Redesigning a nanobody against a bacterial cupin

The surface this nanobody covers, on a cupin from Pseudomonadota, is a patch of beta strands and their neighboring loops. Hydrophobic side chains lie among polar ones there, with acidic residues around the rim.

Target sequence: MDEAEFRNKAKAEGYSEPEVHEVELALAKEMHTHDQSVLSLVLSGECTMINENGFKTIGPGDCCENPAGTLHTEQIGANGVIALVSIK

Starting nanobody: QVKLEESGGGLVQAGGSLRLSCAASGRTSDILYMGWFRQTPGKERELVAAINWSDGITHYADSVKGRFTISRDNAKSTVYLQMNSLKPEDTAVYYCAALVLGDELNYWGPGTQVTVSS

The two are predicted to dock like this:
């Protein structure tokens, strides 16, 4: 998915205007939830999503959605992650 | 292809301890993550603990922090779950899972029963 497709998806599904987030190599996060649904597109780097359904590595061009209340964590790859992030 | 086999489950009294093992065979050189999940009948599966295979960084569910410890032995392609201070609510089937480089789907073991009596 490219950035234009992602922005159209976010708008069509009622998400906020996407904003660029930079996440550097970070310590392992504890499992957590969000009060808002989060839609993301990875622009560079990789991370591994860990949730009740298992493990998944996401990288550039991968889109993921974490509905509000979904218990999860992620491990940021060695080169950090840059992503577009939108919420609703 | 990777095959996972759990062992070490059983019956234990509350406050007791168990150690689970999960041995991986097959394409084990490409393992990226391993972890433990558990499921009680009629409920959704939940993450218990996970470990990054290369750097050893761990993740735990809040319900088990301070009581359970995940560890790995890369030479034996085996992940362990040390479960201390067990409670009746820890009763479940415990499943081992692995993420392997190049595969989008995870591999899962058949599960091992842990039963904690009050």
């Amino acid at each position: 998915m490219d950035e234009a497709e992602f922005r159209n998806k976010a708008k069509a599904e009622g998400y906020s205007e996407p904003e660029v987030h930079e996440v550097e190599l970070a310590l392992a996060k504890e499992m957590h939830t969000h009060d808002q649904s989060v839609l993301s597109l990875v622009l560079s780097g990789e991370c591994t999503m860990i949730n009740e359904n298992g493990f998944k590595t996401i990288g550039p061009g991968d889109c993921c959605e974490n509905p509000a209340g979904t218990l999860h964590t992620e491990q940021i790859g060695a080169n950090g992650v840059i992503a577009l992030v939108s919420i609703k | 292809q990777v095959k996972l086999e759990e062992s070490g489950g059983g019956l234990v009294q509350a406050g007791g301890s168990l150690r689970l093992s999960c041995a991986a065979s097959g394409r084990t050189s490409d393992i990226l993550y391993m972890g433990w999940f558990r499921q009680t009948p009629g409920k959704e599966r939940e993450l218990v603990a996970a470990i990054n295979w290369s750097d050893g960084i761990t993740h735990y569910a809040d319900s088990v922090k301070g009581r359970f410890t995940i560890s790995r032995d890369n030479a034996k392609s085996t992940v362990y779950l040390q479960m201390n201070s067990l409670k009746p609510e820890d009763t479940a089937v415990y499943y081992c899972a692995a993420l392997v480089l190049g595969d989008e789907l995870n591999y899962w073991g058949p599960g091992t029963q842990v039963t904690v009596s009050s």

Numbering runs sequentially along each chain, without an antibody scheme. All structures and binding changes here come from computer modelling, and none is measured. Each mutant is compared with the parent sequence, the best design so far, and every edit is in the nanobody.

What does changing alanine 50 to serine and aspartate 55 to isoleucine do to binding? In CDR2, Ala50 rests against target Phe55 and Asp55 hydrogen-bonds to target Gln75. Predicted binding is impaired, with no reliable pose. Adding a hydroxyl beside the ring or losing the hydrogen bond could be responsible.

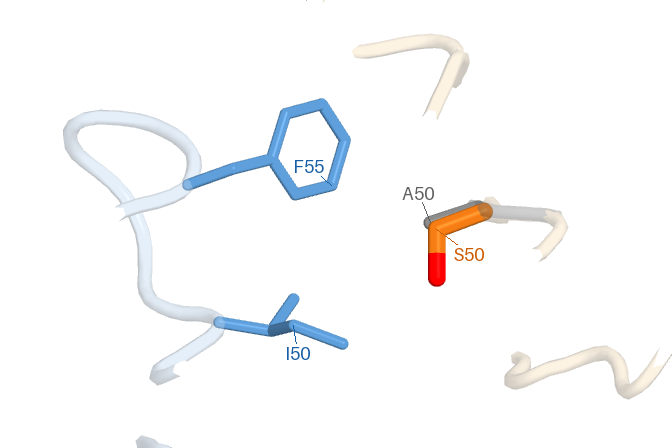
Alanine 50 to serine near target Ile50 and Phe55, with old side chains gray, new ones orange and target residues blue. Each close-up shows one of several predicted models, with close polar atoms joined by dashes; only those that persist from model to model count as bonds in the text.

Would glycine 35 to serine, leucine 99 to phenylalanine and asparagine 106 to glycine tighten or loosen the grip? Gly35 in CDR1 grazes target Phe55. In CDR3, Leu99 and Asn106 pack against it, and Asn106 hydrogen-bonds to its backbone. The predicted grip loosens, and the placement is uncertain. Glycine has no side chain to supply that bond, which may matter.

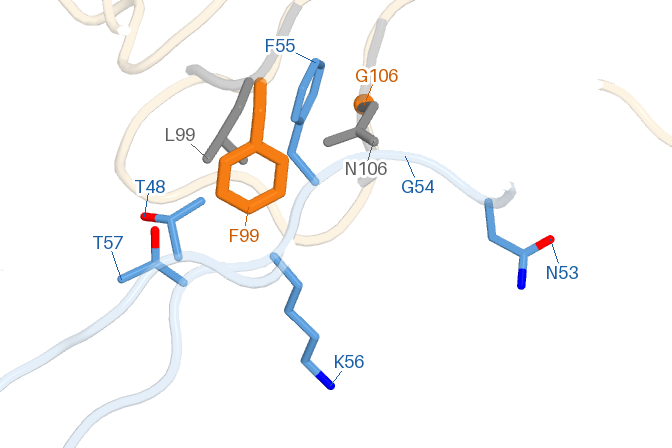
Leucine 99 to phenylalanine and asparagine 106 to glycine, overlaid on the parent pose near target Phe55.

How should aspartate 55 to tryptophan, leucine 99 to tyrosine and asparagine 106 to alanine compare with the parent sequence? The first residue bonds to target Gln75, and the others flank target Phe55. Binding is expected to be weaker, and no convincing complex emerges. Two polar contacts are at risk, and two large rings need room.

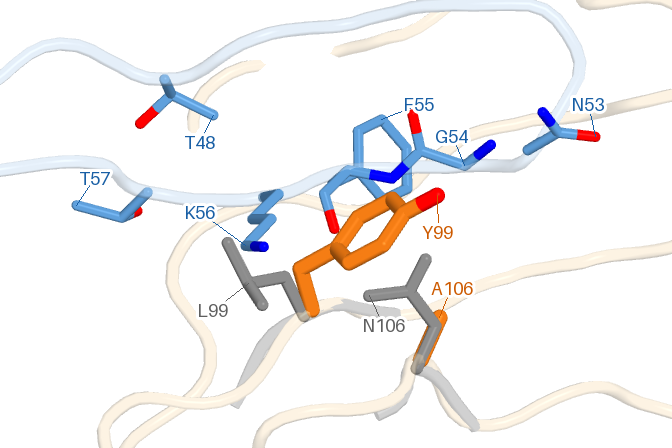
Leucine 99 to tyrosine and asparagine 106 to alanine, overlaid on the parent pose near target Phe55 and Thr57.

What happens with threonine 58 to phenylalanine and asparagine 106 to leucine? Thr58 in CDR2 brushes target Ala28, while Asn106 holds the backbone of target Phe55. Modelled binding suffers, and the pose is unresolved. Leucine is close to asparagine in size but cannot make its side-chain hydrogen bond, though the new ring could also interfere.

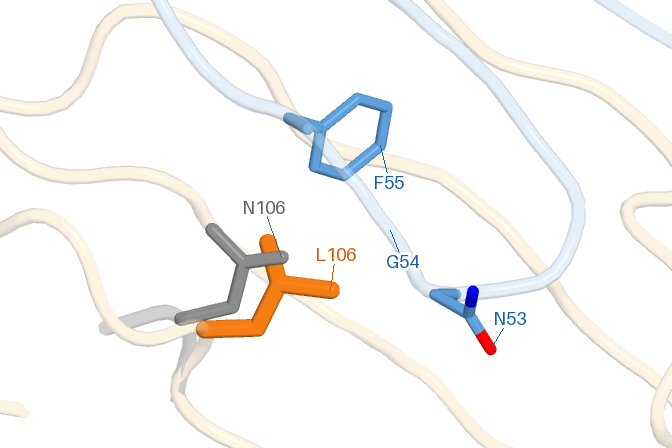
Asparagine 106 to leucine, overlaid on the parent pose near target Gly54 and Phe55.

Do methionine 34 to valine, leucine 99 to phenylalanine and asparagine 106 to histidine tighten or loosen the hold? All three sit by target Phe55, Met34 in CDR1 only marginally. The computed hold loosens, with no dependable pose. Histidine can hydrogen-bond, but perhaps not with the geometry of asparagine.

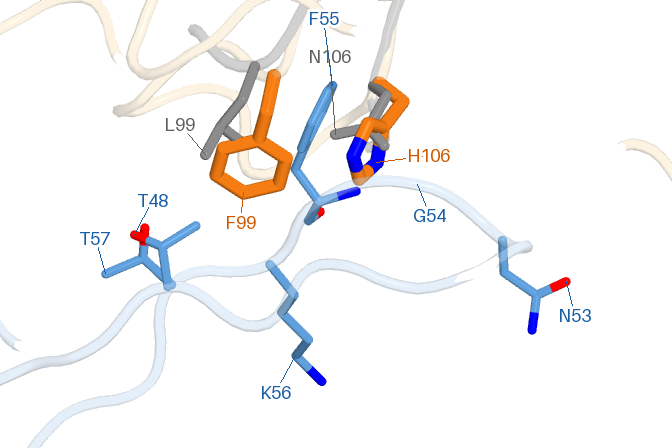
Leucine 99 to phenylalanine and asparagine 106 to histidine, overlaid on the parent pose near target Phe55 and Thr57.

What should we expect from tyrosine 33 to phenylalanine and leucine 99 to glutamine? Tyr33 in CDR1 lies on target Thr48, Ile50 and Phe55 and hydrogen-bonds to Gln75, while Leu99 meets target Phe55. Predicted binding improves, and this mutant becomes the parent sequence. Phe33 keeps the packing and now leans on target Gln75, as does the nanobody's His59. Gln99 still touches target Phe55 and adds a hydrogen bond to Thr57. The hydroxyl at 33 seems dispensable, and an amide may suit the polar surface beside the target's ring.

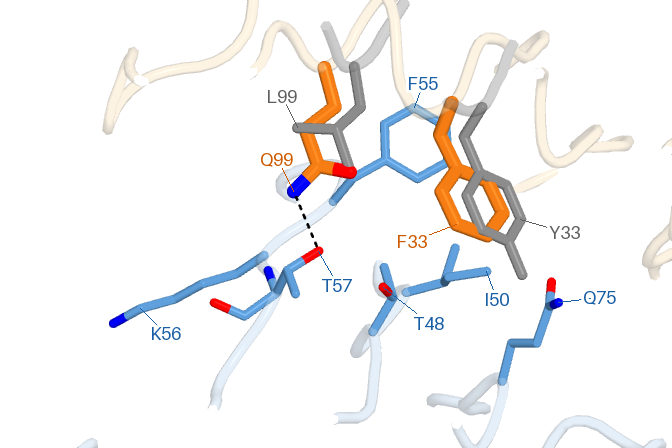
Tyrosine 33 to phenylalanine and leucine 99 to glutamine among target Ile50, Phe55, Thr57 and Gln75.

How do histidine 59 to glutamate and glutamine 99 to tyrosine affect binding? His59 in CDR2 packs on target Ile50 and bonds to Gln75, and Gln99 bridges target Phe55 and Thr57. They sharply impair predicted binding, leaving no trustworthy pose. Glutamate may be a poor neighbor for the hydrophobic isoleucine, and tyrosine may not reproduce the amide's bond.

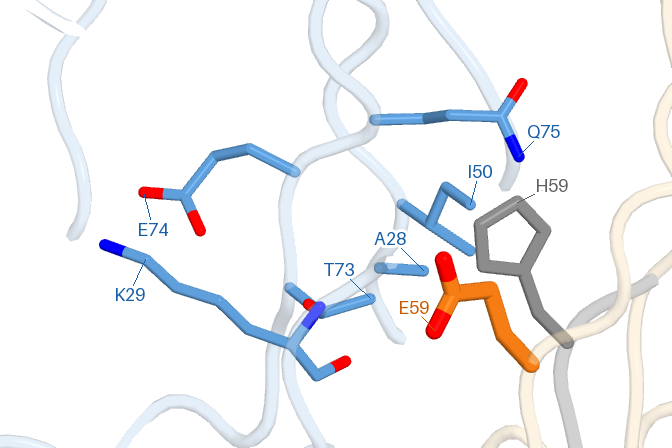
Histidine 59 to glutamate near target Ile50, Thr73 and Gln75.

Is the grip tighter or looser with phenylalanine 33 to glycine, alanine 97 to isoleucine and alanine 98 to tyrosine? Phe33 spans target Thr48, Ile50, Phe55 and Gln75, whereas the CDR3 alanines only skim Phe55. It is predicted to be much looser, with no settled placement. Removing the ring probably leaves a hollow in the center of the interface.

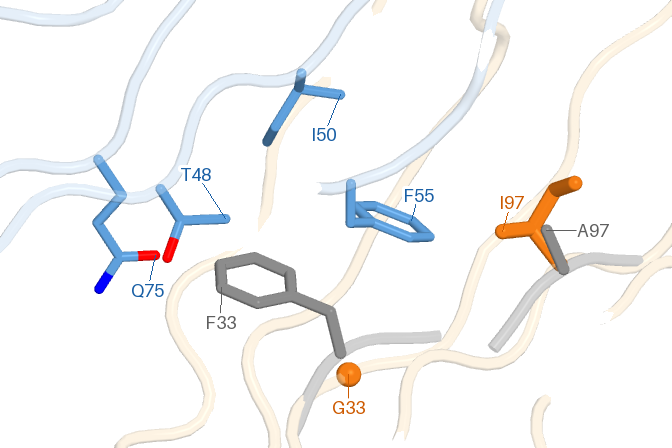
Phenylalanine 33 to glycine and alanine 97 to isoleucine, overlaid on the parent pose near target Ile50 and Phe55.

Where do asparagine 52 to lysine, aspartate 55 to asparagine and isoleucine 57 to methionine leave the design? These CDR2 residues surround target Gln75, with Asp55 hydrogen-bonded to it. Expected binding falls far below that of the parent sequence. No credible pose remains to show which edit is responsible.

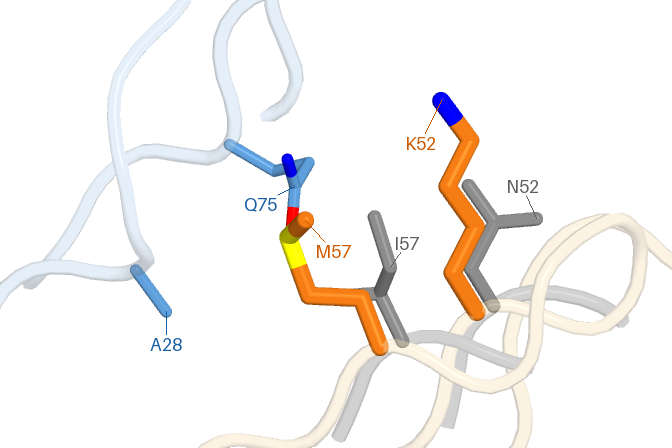
Isoleucine 57 to methionine and asparagine 52 to lysine near target Ala28 and Gln75.

What is the effect of asparagine 52 to threonine, alanine 98 to tryptophan and asparagine 106 to valine? Asn52 touches target Gln75, Ala98 grazes target Phe55, and Asn106 bonds to the latter's backbone. Modelled binding is greatly impaired, and the docking is uncertain. Valine lacks a polar group, and tryptophan may crowd the site.

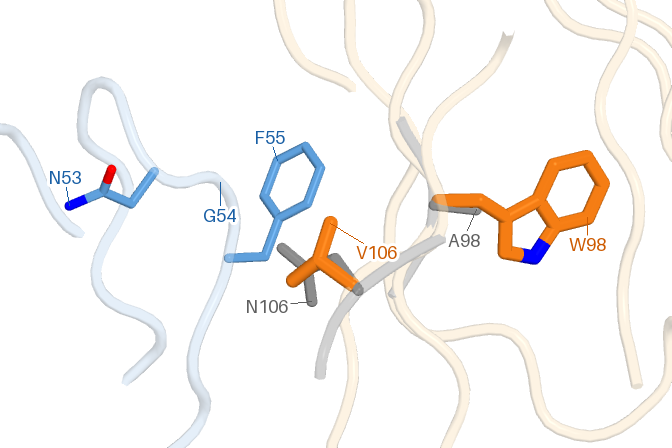
Asparagine 106 to valine and alanine 98 to tryptophan, overlaid on the parent pose near target Phe55.

Would methionine 34 to isoleucine and asparagine 106 to serine firm up or relax the grip? Met34 is at the fringe of target Phe55, and Asn106 is directly against it. The predicted grip relaxes a great deal, without a reliable pose. Serine may be too short to reach the target backbone, although the edit at 34 could contribute.

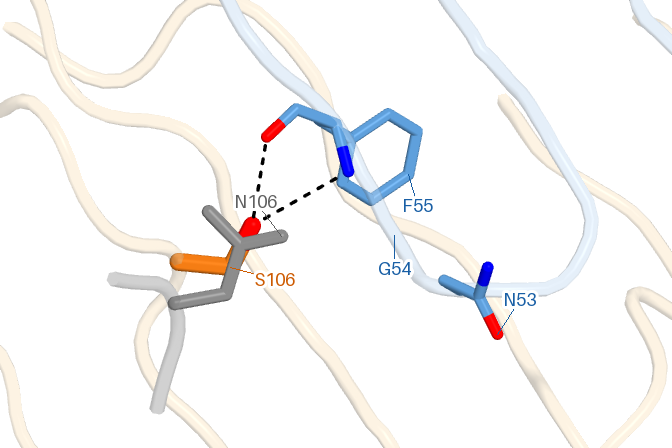
Asparagine 106 to serine near target Asn53, Gly54 and Phe55.

How does a mutant with leucine 32 to isoleucine, asparagine 52 to glutamate and aspartate 55 to arginine compare? Leu32 in CDR1 has no stable contact, and the other two meet target Gln75. Binding is expected to improve, so all three edits carry forward. Ile32 settles on target Thr57, Glu52 hardly touches target Gln75, and Arg55 bonds to the backbone of target Ile76 while lying against Ala78. The nanobody's Gln99 switches its bond to the backbone of target Thr57. Arginine's reach plausibly helps by extending the interface.

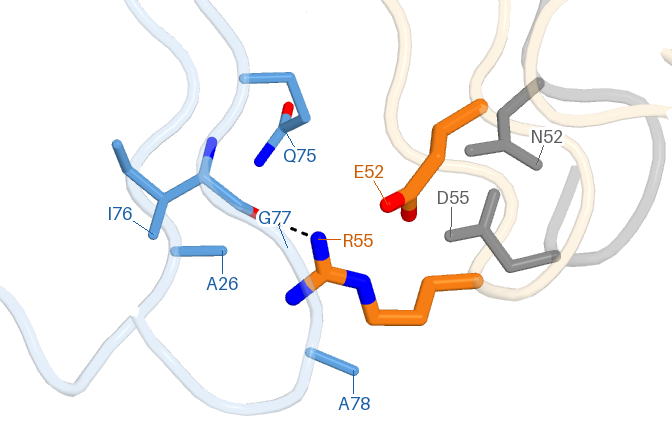
Aspartate 55 to arginine and asparagine 52 to glutamate near target Gln75, Ile76 and Ala78.

What do alanine 50 to valine and arginine 55 to asparagine do to binding? Ala50 sits against target Phe55, and Arg55 reaches target Ile76 and Ala78. Computed binding drops steeply, with no clear pose. Valine may be too bulky, and asparagine too short.

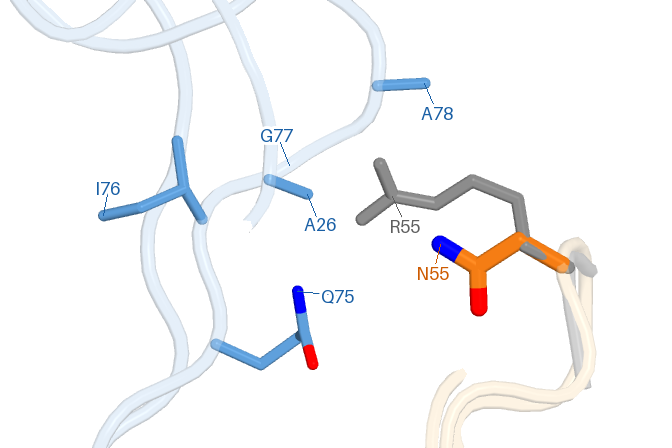
Arginine 55 to asparagine, overlaid on the parent pose near target Ile76 and Ala78.

Will threonine 58 to serine, leucine 101 to alanine and leucine 105 to aspartate tighten or loosen the hold? Thr58 brushes target Ala28, and neither CDR3 leucine makes a lasting contact. The modelled hold tightens, giving a new parent sequence. The edited positions gain no contacts. In the framework, however, Leu47 regains a backbone hydrogen bond to target Glu52, and Glu44 no longer sits close to that like charge. The benefit therefore looks indirect.

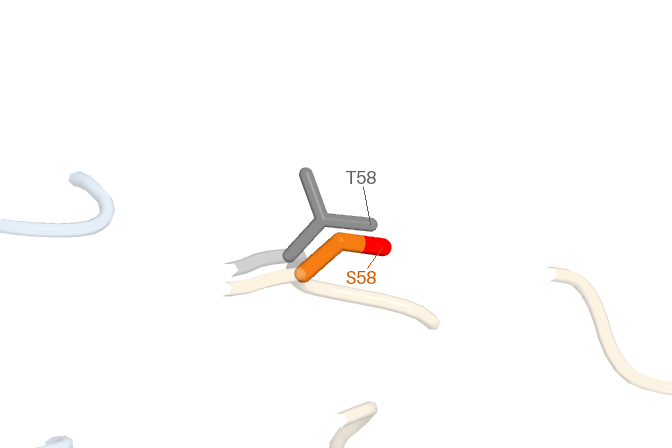
Threonine 58 to serine, with no target residue close enough to draw.

What is the outlook for phenylalanine 33 to glutamine, alanine 50 to methionine and arginine 55 to threonine? The first two pack on target Ile50 and Phe55, with Phe33 also covering Thr48 and Gln75, while Arg55 holds target Ile76. Predicted binding is far weaker, and the nanobody shifts. Gln33 keeps only target Phe55, Met50 retains the alanine's partners, and Thr55 makes no consistent contact. The nanobody's Leu47 loses its bond to target Glu52, and its Glu44 approaches that acid again. Losing both the ring and the long side chain likely unseats it.

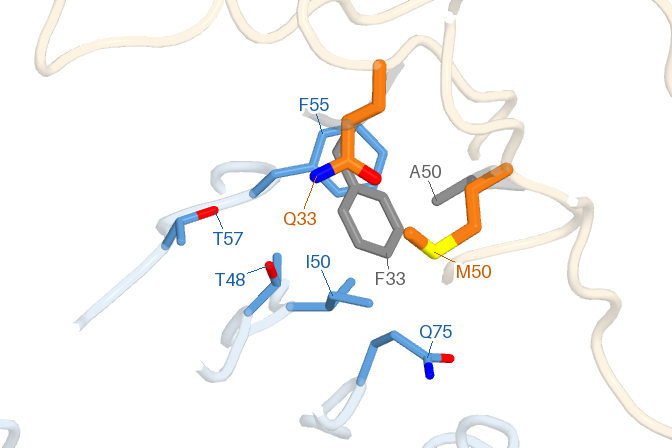
Phenylalanine 33 to glutamine and alanine 50 to methionine near target Ile50, Phe55 and Gln75.

How does binding respond to isoleucine 32 to leucine, serine 58 to threonine and glutamine 99 to leucine? These restore starting residues where Ile32 and Gln99 engage target Thr57 and Ser58 skims target Ala28. Predicted binding is impaired. Leu32 scarcely reaches target Thr57, Leu99 keeps only target Phe55, and Thr58 still brushes target Ala28. The nanobody's Leu47 also loses its hydrogen bond. Together, this suggests that holding target Thr57 is worthwhile.

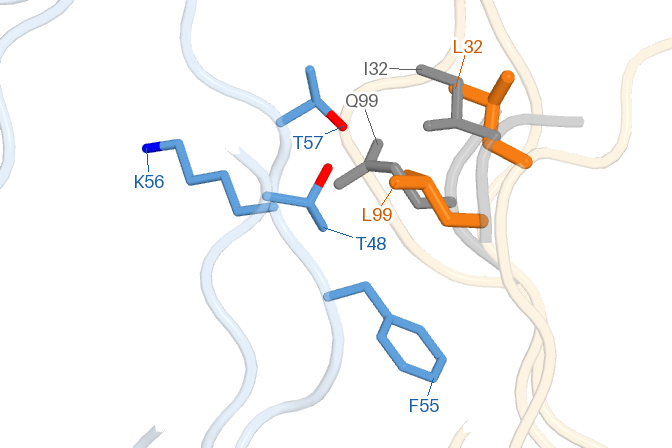
Glutamine 99 to leucine and isoleucine 32 to leucine near target Phe55 and Thr57.

Would isoleucine 57 to serine and asparagine 106 to lysine tighten or loosen the grip? Ile57 packs against target Ala28 and Gln75, and Asn106 bonds to the backbone of target Phe55. The expected grip is much looser, with no dependable pose. Serine offers less packing surface, and lysine may overshoot the backbone.

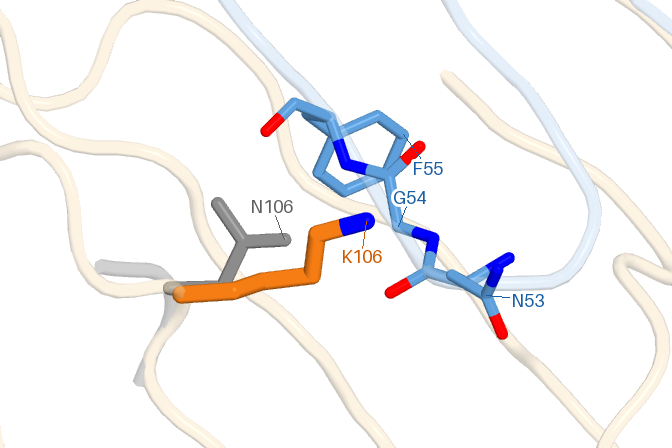
Asparagine 106 to lysine, overlaid on the parent pose near target Asn53, Gly54 and Phe55.

The best design carries Ile32, Phe33, Glu52, Arg55, Ser58, Gln99, Ala101 and Asp105. It is predicted to bind far better than the start, with moderate confidence in the interface.

Final nanobody: QVKLEESGGGLVQAGGSLRLSCAASGRTSDIIFMGWFRQTPGKERELVAAIEWSRGISHYADSVKGRFTISRDNAKSTVYLQMNSLKPEDTAVYYCAAQVAGDEDNYWGPGTQVTVSS

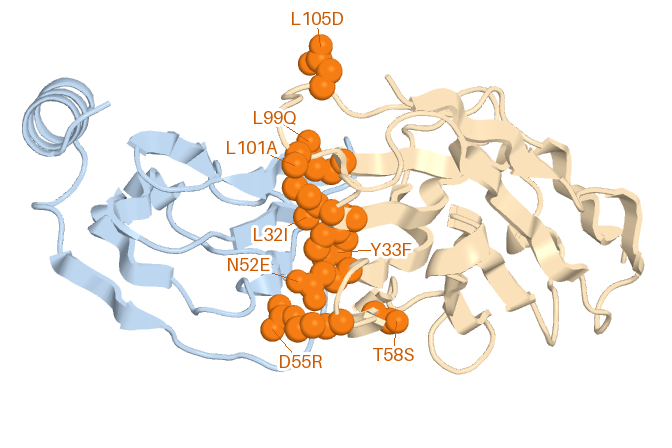
The final complex, with the target pale blue, the nanobody pale orange and the changed side chains as orange spheres.

The predictions favor a hydrophobic cover over target Ile50 and Phe55: an aromatic ring at nanobody position 33 and a small alanine at 50, backed by framework Phe37 and Leu47. Around it, they favor side chains that reach the target's backbone, with Asn106 bonding to Phe55, Gln99 to Thr57 and Arg55 to Ile76. The nanobody's Ile32 adds packing on target Thr57, its Ile57 and His59 enclose target Gln75, and its Lys65 forms a salt bridge with target Glu30.

The predictions argue against giving up the ring at 33, replacing Asn106, shortening Arg55, adding bulk at 50 or 98, placing an aromatic at 99, or letting an acid approach target Glu52. Every mutant combines edits, so these preferences are inferences, and no single edit is tested alone.